The starting design is a 66-residue minibinder made of two long helices joined by a strongly acidic loop, and it sits against a GIY-YIG nuclease family protein from Laceyella putida, of which the sequence used here may be a single domain. All structures and binding effects below are computed; none has been measured in a laboratory.

Target sequence: MNDINAKLLSLPDEQKLELLNWSEQLRKKTKQGRYKRIDVVTFPTHISGVYTIINRVSGKQYIGQSTCINDRISKHRSLLSMGLHPSIQLQRDYYNLGPEAFDVVILEKVPDKKMLRQRENYWISAYKVTELYNTVRDHQRATRAHKRKQYDEQYIQGSLFDFIN

Starting binder sequence: QSAKEIFQELYDELMREARKEAEEKVDEEYDDDDDEDYDKQFEKEFIKILRKKYKKLYKQIKRNLQ

The predicted pose of the binder on its target:
């Protein structure tokens, strides 16, 4: 049975009405947010590399890569404004704190497209999973990539907790 | 518990379901999760699934206000 349906059916009618009204107001807010995107920082040139979106309040970060960071940041803003970002915690914090709480920083320029994923994995693996908005899956991927590099350079046995560290 | 908090909890559950379903779909087609095309396909599926789930939730709430 769908947990969401059970929770919905248990709500008093007054709260159901509040839920519908709130969800409709959220849709209206995302339209207004799209108009204000023009004022958000863009970088003056096309940059390929690894970036981070930093929550100024908590210090928590979302690390990503792109062949064009400006385009990718614009997509992040669009997804966050529409409530469609895959990172649940980033979406929640963006909703609660607003776009002004988040900074974008280029961590590393990476002109070679083939190196983008490797460099992204390096930056993700440098943080604890609790310090990032990135998914556990992102962190597991980055941890596996880090362990493989260590193995290639020196003999090192893999760990049961690679995705945690 | 406020209506905002209730909405966030319900919406967060939709997002968790959408993420899991998108991963299952895309994992069937991609062997290497290190592949940059994996991320693009996952995001596309996630958005599609989440929009569908939200539409169903909205309709269910409307029906149950009787």
């Amino acid at each position: 049975m769908n947990d969401i349906n059970a929770k919905l059916l248990s709500l008093p009618d007054e709260q159901k009405l509040e839920l519908l009204n709130w969800s409709e107001q959220l849709r209206k807010k995302t339209k207004q947010g799209r108009y204000k995107r023009i004022d958000v920082v863009t970088f003056p040139t096309h940059i390929s590399g690894v970036y981070t979106i930093i929550n100024r309040v908590s210090g928590k970060q979302y690390i990503g890569q792109s062949t064009c960071i400006n385009d990718r940041i614009s997509k992040h803003r669009s997804l966050l404004s529409m409530g469609l970002h895959p990172s649940i915690q980033l979406q929640r914090d963006y909703y609660n704190l607003g776009p002004e709480a988040f900074d974008v920083v280029i961590l590393e320029k990476v002109p070679d497209k083939k190196m983008l994923r490797q460099r992204e994995n390096y930056w993700i693996s440098a943080y604890k999973v609790t310090e990032l908005y990135n998914t556990v899956r992102d962190h597991q991927r980055a941890t596996r990539a880090h362990k493989r590099k260590q193995y290639d350079e020196q003999y090192i046995q893999g760990s049961l907790f690679d995705f945690i560290n | 518990q406020s209506a905002k908090e209730i909405f966030q909890e319900l919406y967060d559950e939709l997002m968790r379901e959408a993420r899991k379903e998108a991963e299952e779909k895309v994992d069937e087609e991609y062997d290497d999760d290190d592949d940059e095309d994996y991320d693009k396909q996952f995001e596309k599926e996630f958005i599609k699934i989440l929009r569908k789930k939200y539409k169903k939730l909205y309709k269910q709430i409307k029906r149950n206000l009787q």

Both binder helices lie against the target, and the loop reaches a patch rich in arginine. On helix 1, the binder's I6, F7 and L10 pack around the target's L19 and W22, K4 and Q8 reach the target's Y95 and N96, and D12 forms a salt bridge with the target's R92. In the loop, D33 and D34 pair with target arginines R117, R141 and R144. On helix 2, F42 and F46 pack on the target's H85 and P86, I47 and L50 cover its L79 and L84, and I61 and L65 rest on leucines of its first helices. This design is the first parent; each variant is compared with the parent of the moment, which changes only when a variant is predicted to bind better.

The first variant combines A3N, near the start of helix 1, with D33Q in the loop, and its predicted affinity is lower than the parent's. In the parent, A3 packs on the target's E18, and D33 forms a salt bridge with the target's R144. N3 gains hydrogen bonds to target residues Q15 and E18, but Q33 is left with only a marginal contact to R137. A likely cost is the lost charge, since neutral glutamine cannot form a salt bridge with arginine, though the pair does not show which swap matters more. The parent is kept.

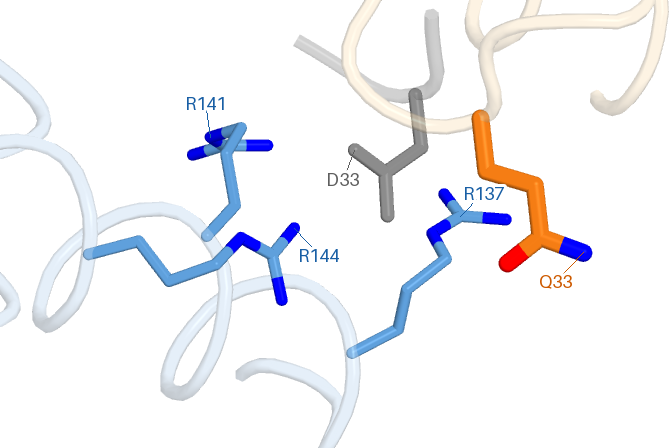
Close-up of D33Q, with the old side chain in gray, the new one in orange and the target's R137, R141 and R144 in blue. Here and below, any dashes link polar atoms that lie close in one sampled model; the description keeps to bonds found in a majority of the models.

L14Y on helix 1 and D35Q in the loop come next, and together they make the variant far less likely to bind, by the model. L14 packs on the target's I4 in the parent, while D35 uses its backbone to hydrogen-bond to the target's R117. The variant's placement on the target is too uncertain for its new contacts to be read. Tyrosine is bulkier and more polar than leucine, which may suit the spot beside I4 poorly, but D35Q could share the blame. The parent is unchanged.

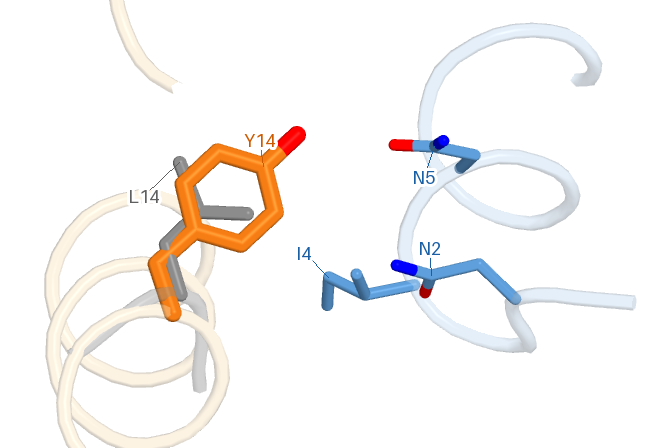
Close-up of L14Y beside the target's N2, I4 and N5.

Y11H, a single swap on helix 1, is expected to hurt binding. The parent's Y11 packs on the target's G83, and its side chain hydrogen-bonds to that residue's backbone. H11 only grazes G83 and the target's Q91. Elsewhere, K4 loses its hydrogen bond to N96 and F7 its packing on S23 and L26, while A3, L57 and N64 pick up small contacts with the target's Q15, L8 and L9. Histidine's smaller ring probably covers less of the target than tyrosine's. Y11 stays in the parent.

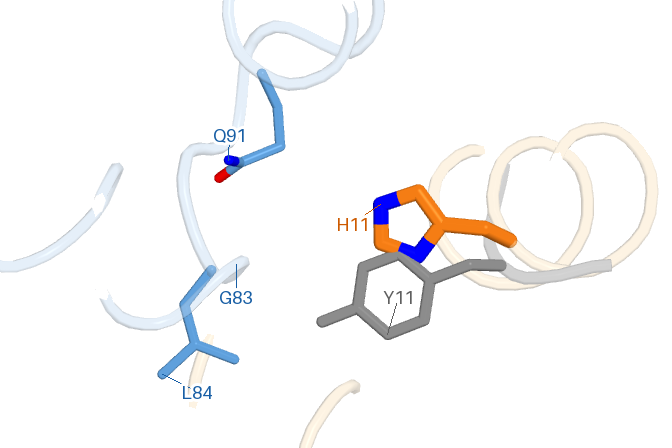
Close-up of Y11H with the target's G83, L84 and Q91.

On helix 2, F46G and I61L are made together, and predicted affinity is much lower. F46 packs on the target's H85 and P86 in the parent, and I61 packs on its L8, L19 and L20. No reliable arrangement emerges for the variant, so what replaces these contacts is unknown. Glycine has no side chain with which to fill the phenylalanine's place, a plausible reason for the drop; I61L is a milder change, but its share is not isolated. The swaps are not carried forward.

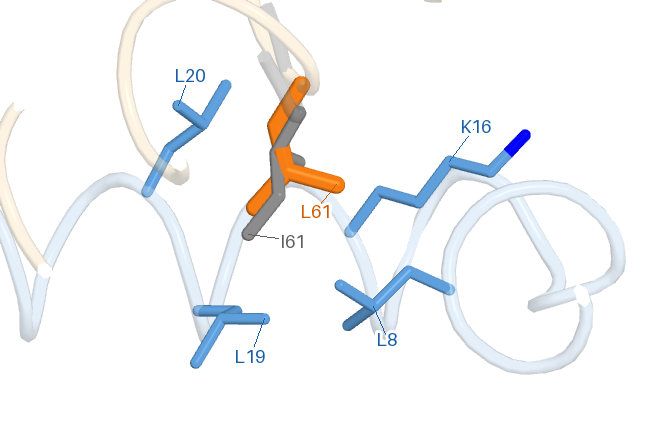
Close-up of I61L with the target's L8, K16, L19 and L20.

With D33I in the loop and E43K on helix 2, the variant is far less likely to bind, by the model. Both swaps remove an acid that faces basic target residues: D33 pairs with R144, and E43 pairs with R72 while also packing on L79. The model is unsure how this variant would dock. Lysine at 43 would bring a positive charge towards a positive arginine, so repulsion may contribute, although D33I could also be responsible. The parent keeps both acids.

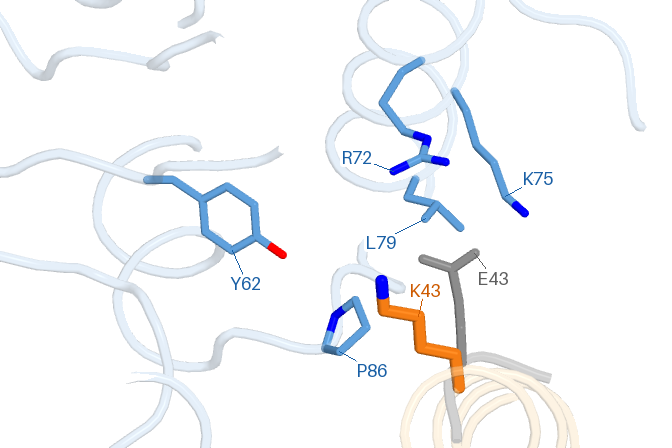
Close-up of E43K with the target's Y62, R72, K75, L79 and P86.

L10F and E17Y, both on helix 1, are expected to hurt badly as a pair. In the parent, L10 packs on the target's I4, K7 and L19, whereas E17 has only slight contact with N2 and I4. The new complex is not predicted clearly enough to list its contacts. Since L10 is the more deeply engaged of the two, the larger phenylalanine may be the main difficulty, but nothing here separates it from E17Y. The parent stands.

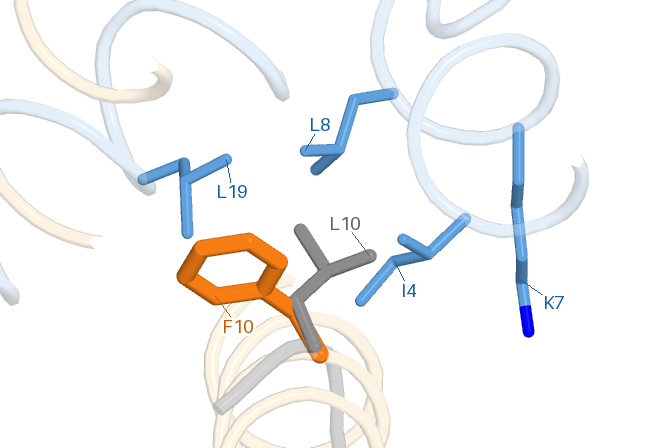
Close-up of L10F with the target's I4, K7, L8 and L19.

Q8L, alone on helix 1, leaves predicted affinity essentially where it was. Q8 packs on the target's Y95 and hydrogen-bonds to its N96; L8 gives up the hydrogen bond and packs on both R92 and Y95. Some neighbouring contacts go too: K4 to N96, L10 to L19 and L14 to I4. The extra nonpolar contact may roughly offset what polarity provided. With no predicted gain, Q8 remains in the parent.

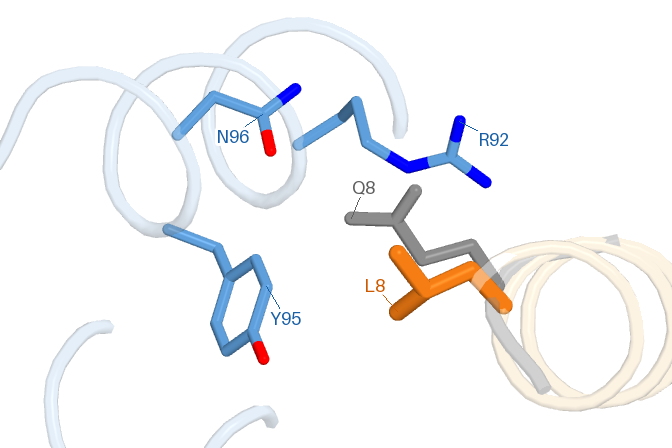
Close-up of Q8L with the target's R92, Y95 and N96.

The next variant joins L14F on helix 1 to L65Q near the end of helix 2, and its predicted affinity is lower. F14 leaves the target's I4 and packs on M1. L65 packs on the target's K16, L17 and L20, but Q65 keeps only L20. K4 and Q8 also lose contacts with Y95 and N96, while the loop's D32 gains salt bridges with the target's R117 and R137 that evidently do not compensate. Polar glutamine is probably a weaker partner for leucines than leucine is, though L14F may add to the loss. Neither swap is kept.

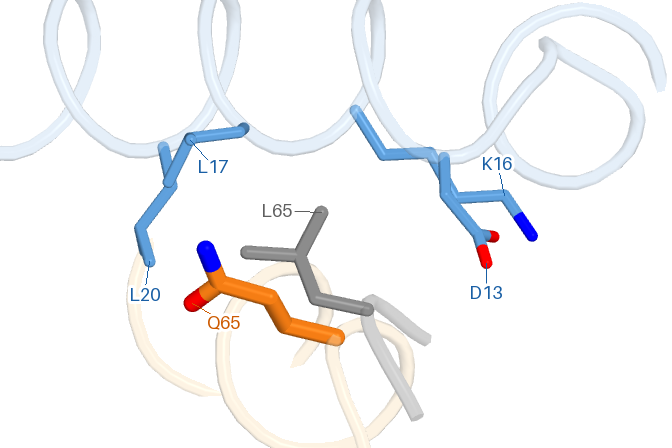
Close-up of L65Q with the target's D13, K16, L17 and L20.

D33N in the loop and F46I on helix 2 give a variant that the model predicts to bind much more weakly. Here the acid that pairs with the target's R144 becomes neutral, and the aromatic ring that packs on H85 and P86 becomes a smaller aliphatic side chain. How the variant sits cannot be predicted with confidence. Either the missing charge or the missing ring could account for the result, and the pair leaves that open. The parent does not change.

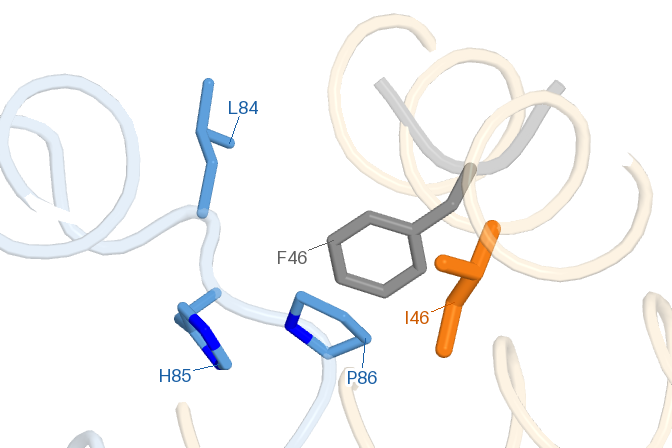
Close-up of F46I with the target's L84, H85 and P86.

E36N and F46L, both on helix 2, are expected to be strongly harmful together. E36 is a peripheral residue, lying only lightly against the target's Q65, K113 and R117, while F46 packs on H85 and P86. Again the modelled complex is too uncertain to interpret contact by contact. Leucine is greasy but lacks phenylalanine's flat ring, which may matter against histidine and proline; the contribution of E36N is unresolved. F46 stays.

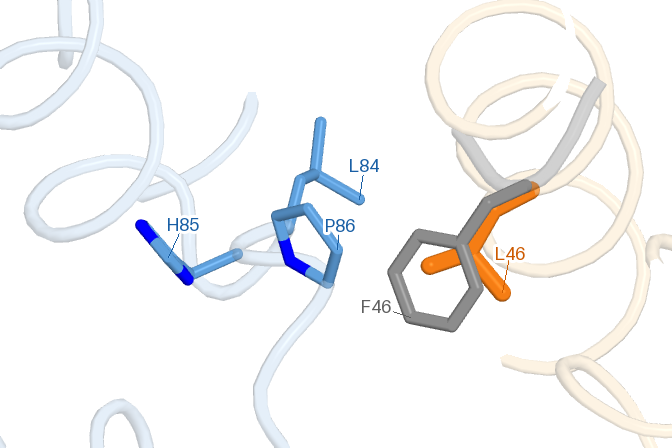
Close-up of F46L with the target's L84, H85 and P86.

Two helix 1 positions change in the variant with F7Y and E9L, which is less likely to bind, by the model. F7 packs on the target's L19, W22, S23 and L26, and Y7 retains only the first two. E9 forms a salt bridge with the target's K7, which L9 merely brushes. K4 also loses its contacts with W22, Y95 and N96, outweighing a few gains such as a salt bridge from D32 to R137. Leucine cannot replace the charge of glutamate, a probable part of the cost, but the two swaps are not told apart. The parent is retained.

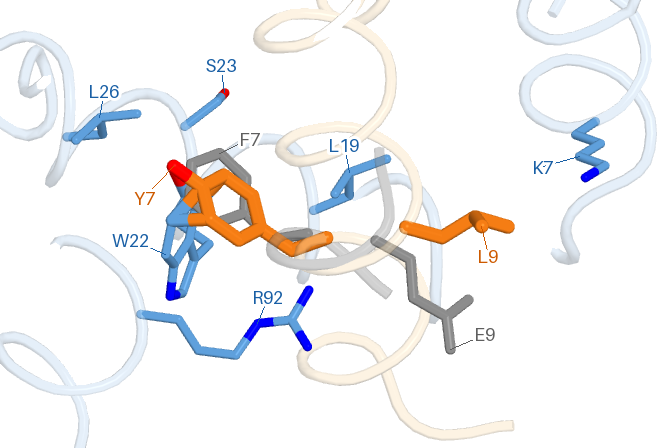
Close-up of F7Y and E9L with the target's K7, L19, W22, S23, L26 and R92.

L14W on helix 1 and L57I on helix 2 together lower predicted affinity. L14's packing on the target's I4 disappears, because W14 finds no stable partner on the target. I57, by contrast, packs on the target's L8, where L57 had only a faint contact with I4. K4 and Q8 lose their hydrogen bonds to N96, and F7 loses L26. Tryptophan may simply be too large for position 14, although L57I cannot be cleared. Both swaps are dropped.

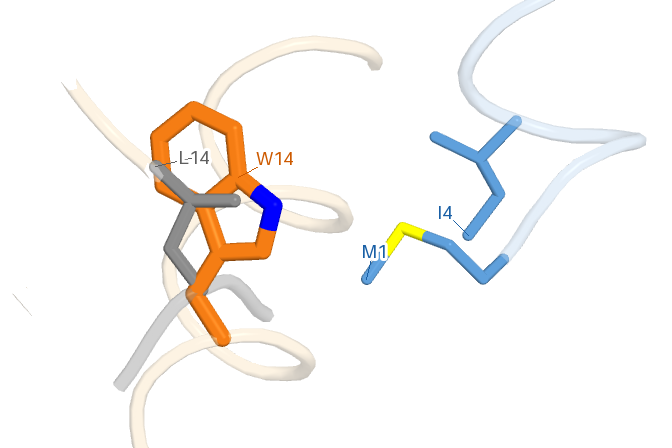
Close-up of L14W with the target's M1 and I4.

L57V and L65E, a turn or two apart on helix 2, are expected to hurt. V57 has no lasting contact with the target, but L57 had little to lose. The larger change is at 65, where the leucine's packing on K16, L17 and L20 shrinks to L20 alone, and the glutamate gains no salt bridge with the nearby K16. K4 loses W22 and Y95 as well. A charged side chain is likely to be a poor match for this leucine-rich surface, with the usual caution that two swaps are involved. L65 remains in the parent.

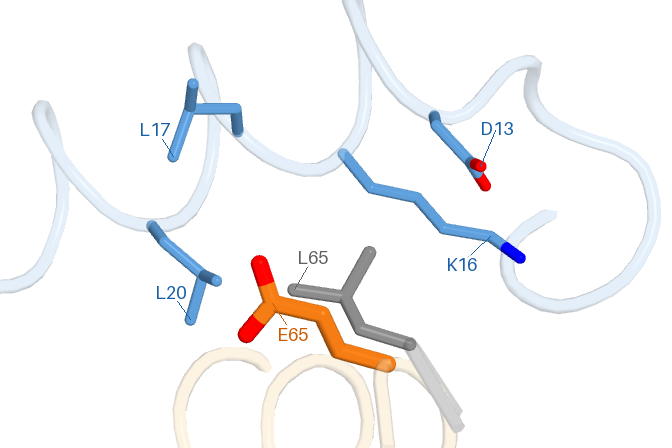
Close-up of L65E with the target's D13, K16, L17 and L20.

K4R on helix 1 and E43R on helix 2 give a much lower predicted affinity. K4 packs on the target's W22 and Y95 and hydrogen-bonds to N96; E43 pairs with R72 and packs on L79. The variant has no dependable docked arrangement to compare. K4R preserves the positive charge, while E43R reverses a negative one opposite an arginine, so repulsion at 43 is the likelier problem, if not a proven one. The parent goes on as before.

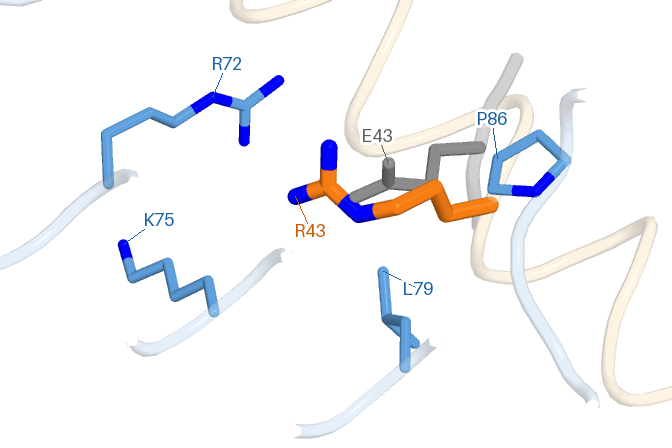
Close-up of E43R with the target's R72, K75, L79 and P86.

E9D, a single swap on helix 1, makes the design far more likely to bind, by the model. The charge is the same and the side chain is shorter, yet its partner changes: E9 forms a salt bridge with the target's K7, and D9 forms one with R92. Q8 now also packs on and hydrogen-bonds to R92, and the backbone of Q1 hydrogen-bonds to Q15. Some packing is lost, by L10 on L19 and by E13 and L14 on I4. The shorter acid may favor R92 over K7, but the contacts do not fully explain so large a gain. E9D is carried forward, and the design with D9 is the new parent.

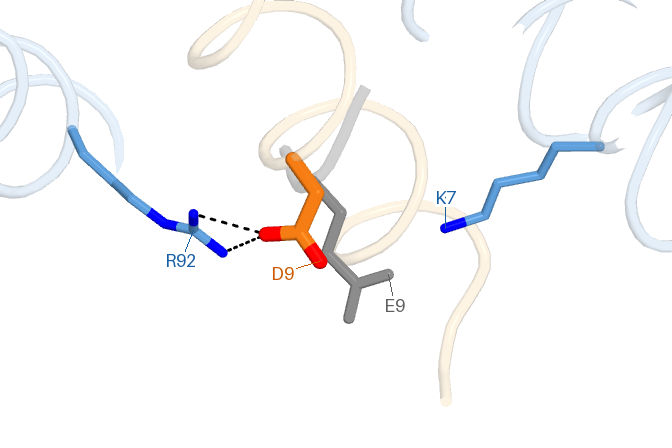
Close-up of E9D with the target's K7 and R92.

Q8L on helix 1 and N64V near the end of helix 2 are now added to that parent, and predicted affinity is higher. Q8 had hydrogen bonds to R92 and N96 and packed on R92 and Y95; L8 keeps the packing alone. N64 packs on the target's L8 and L9, and V64 packs on these and N5. R51 also gains a side-chain hydrogen bond to the backbone of Q32, while I6 loses L11 and I61 loses L20. Nonpolar valine probably suits the two leucines better than asparagine does. Q8L made no difference in the earlier parent, but that does not settle how the credit divides here. Both swaps are carried forward, so the parent now has L8, D9 and V64.

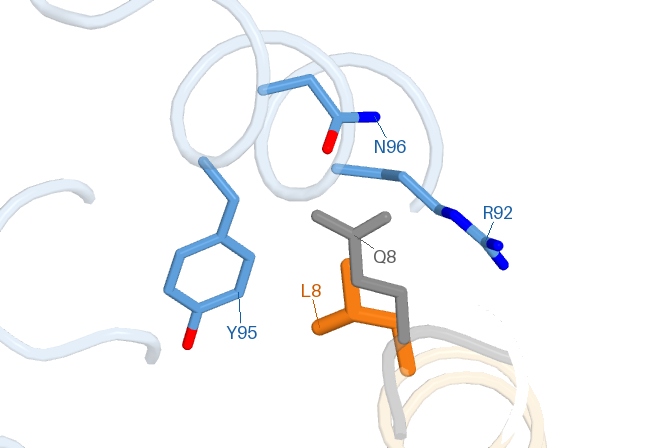
Close-up of Q8L with the target's R92, Y95 and N96.

Y11H is tried again, alone, in this new parent, and it is expected to hurt severely. Y11 now packs on the target's L26 as well as G83, and its side chain hydrogen-bonds to the backbone of G83. H11 keeps that hydrogen bond but packs on Q91 instead. Further off, F42 loses P86 and E43 loses a salt bridge with K75. As the hydrogen bond survives, the reduced packing of a smaller ring is the more likely cause. Y11 is retained.

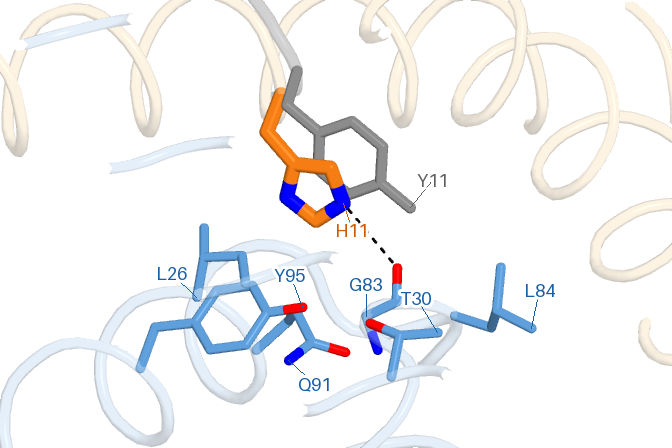
Close-up of Y11H with the target's L26, T30, G83, L84, Q91 and Y95.

Y11H with K62H on helix 2 is far less likely to bind than the parent, by the model. H11 again hydrogen-bonds to the backbone of G83 and packs on G83 and Q91, but not on L26. K62 hardly meets the target's L20, and H62 packs on it. The loop gains a salt bridge from D34 to R144, while E43 loses K75 and R51 loses a hydrogen bond to the backbone of T30. Lost coverage of L26 is a consistent explanation; any effect of K62H is hidden behind that of Y11H. The parent is unaltered.

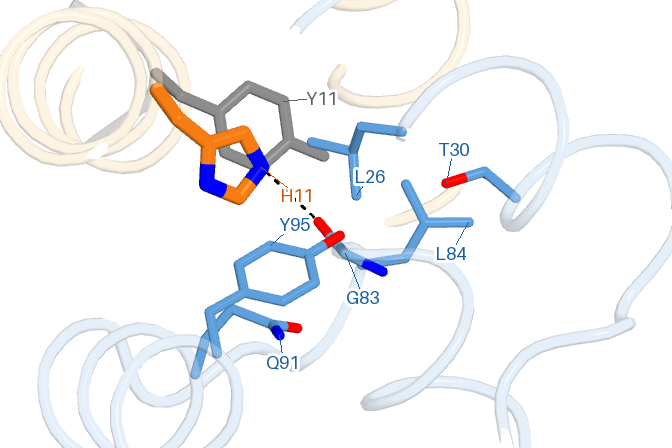
Close-up of the Y11H swap, made alongside K62H, with the target's L26, T30, G83, L84, Q91 and Y95.

Y11H and D12A, neighbours on helix 1, bring a large drop in predicted affinity. H11 holds on to G83 through packing and a hydrogen bond to its backbone, but once more misses L26. D12 packs on the target's I88 and forms a salt bridge with R92, whereas A12 scarcely contacts either. Alanine has no charge to offer R92, which may add to the damage, though Y11H alone already causes a large drop. The parent keeps both residues.

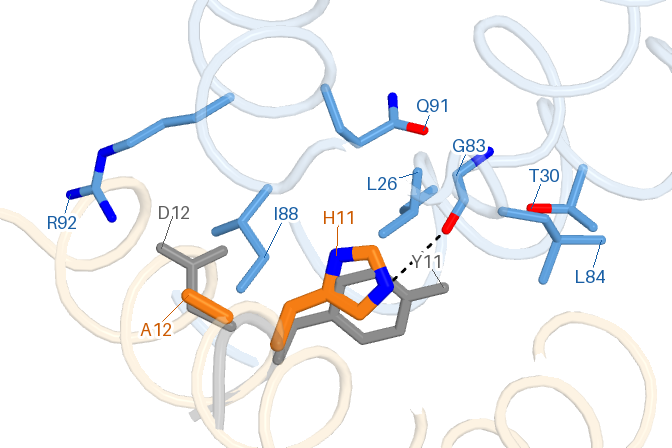
Close-up of Y11H and D12A with the target's L26, T30, G83, L84, I88, Q91 and R92.

The best design overall is therefore the parent carrying Q8L, E9D and N64V, which is predicted to bind far better than the starting design.

Final binder sequence: QSAKEIFLDLYDELMREARKEAEEKVDEEYDDDDDEDYDKQFEKEFIKILRKKYKKLYKQIKRVLQ

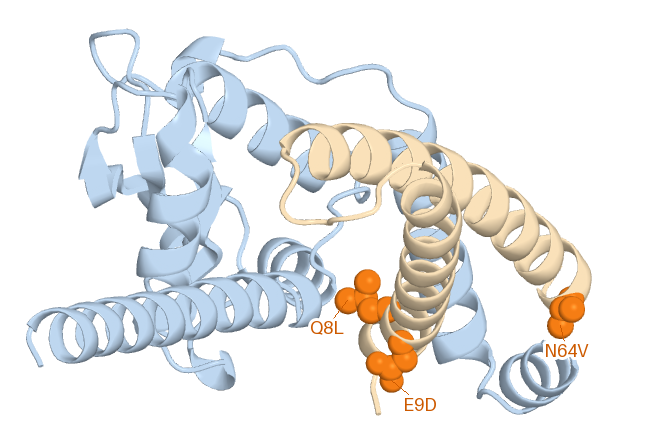
The whole final complex, with the target in pale blue, the binder in pale orange and the side chains that differ from the start shown as orange spheres.

For this target, the predictions favor a binder that combines nonpolar packing with well-placed acids. On helix 1, position 9 has the clearest lesson: aspartate, paired with the target's R92, is predicted to be much better than glutamate, while leucine did poorly in a paired variant. D12 meets the same arginine and is best left acidic, although its replacement was tested only beside Y11H. Position 11 calls for tyrosine, since histidine was predicted to hurt in every variant that carried it, twice when alone. Position 8 tolerates leucine, which packs on R92 and Y95. Position 14 seems to prefer leucine to larger aromatic side chains, though each of those came with a second swap.

On helix 2, the predictions favor phenylalanine at 46, against H85 and P86; glycine, isoleucine and leucine all accompanied large losses, but never alone. Position 65 appears to need a greasy side chain over K16, L17 and L20, with glutamine and glutamate best avoided, and valine at 64 is a promising neighbour against L8 and L9. Acids belong opposite the target's basic residues, with E43 near R72 and K75, and D33 near R137 and R144. Neutral side chains at 33 and positive ones at 43 appeared only in losing pairs, so avoiding them is sensible advice rather than an isolated result.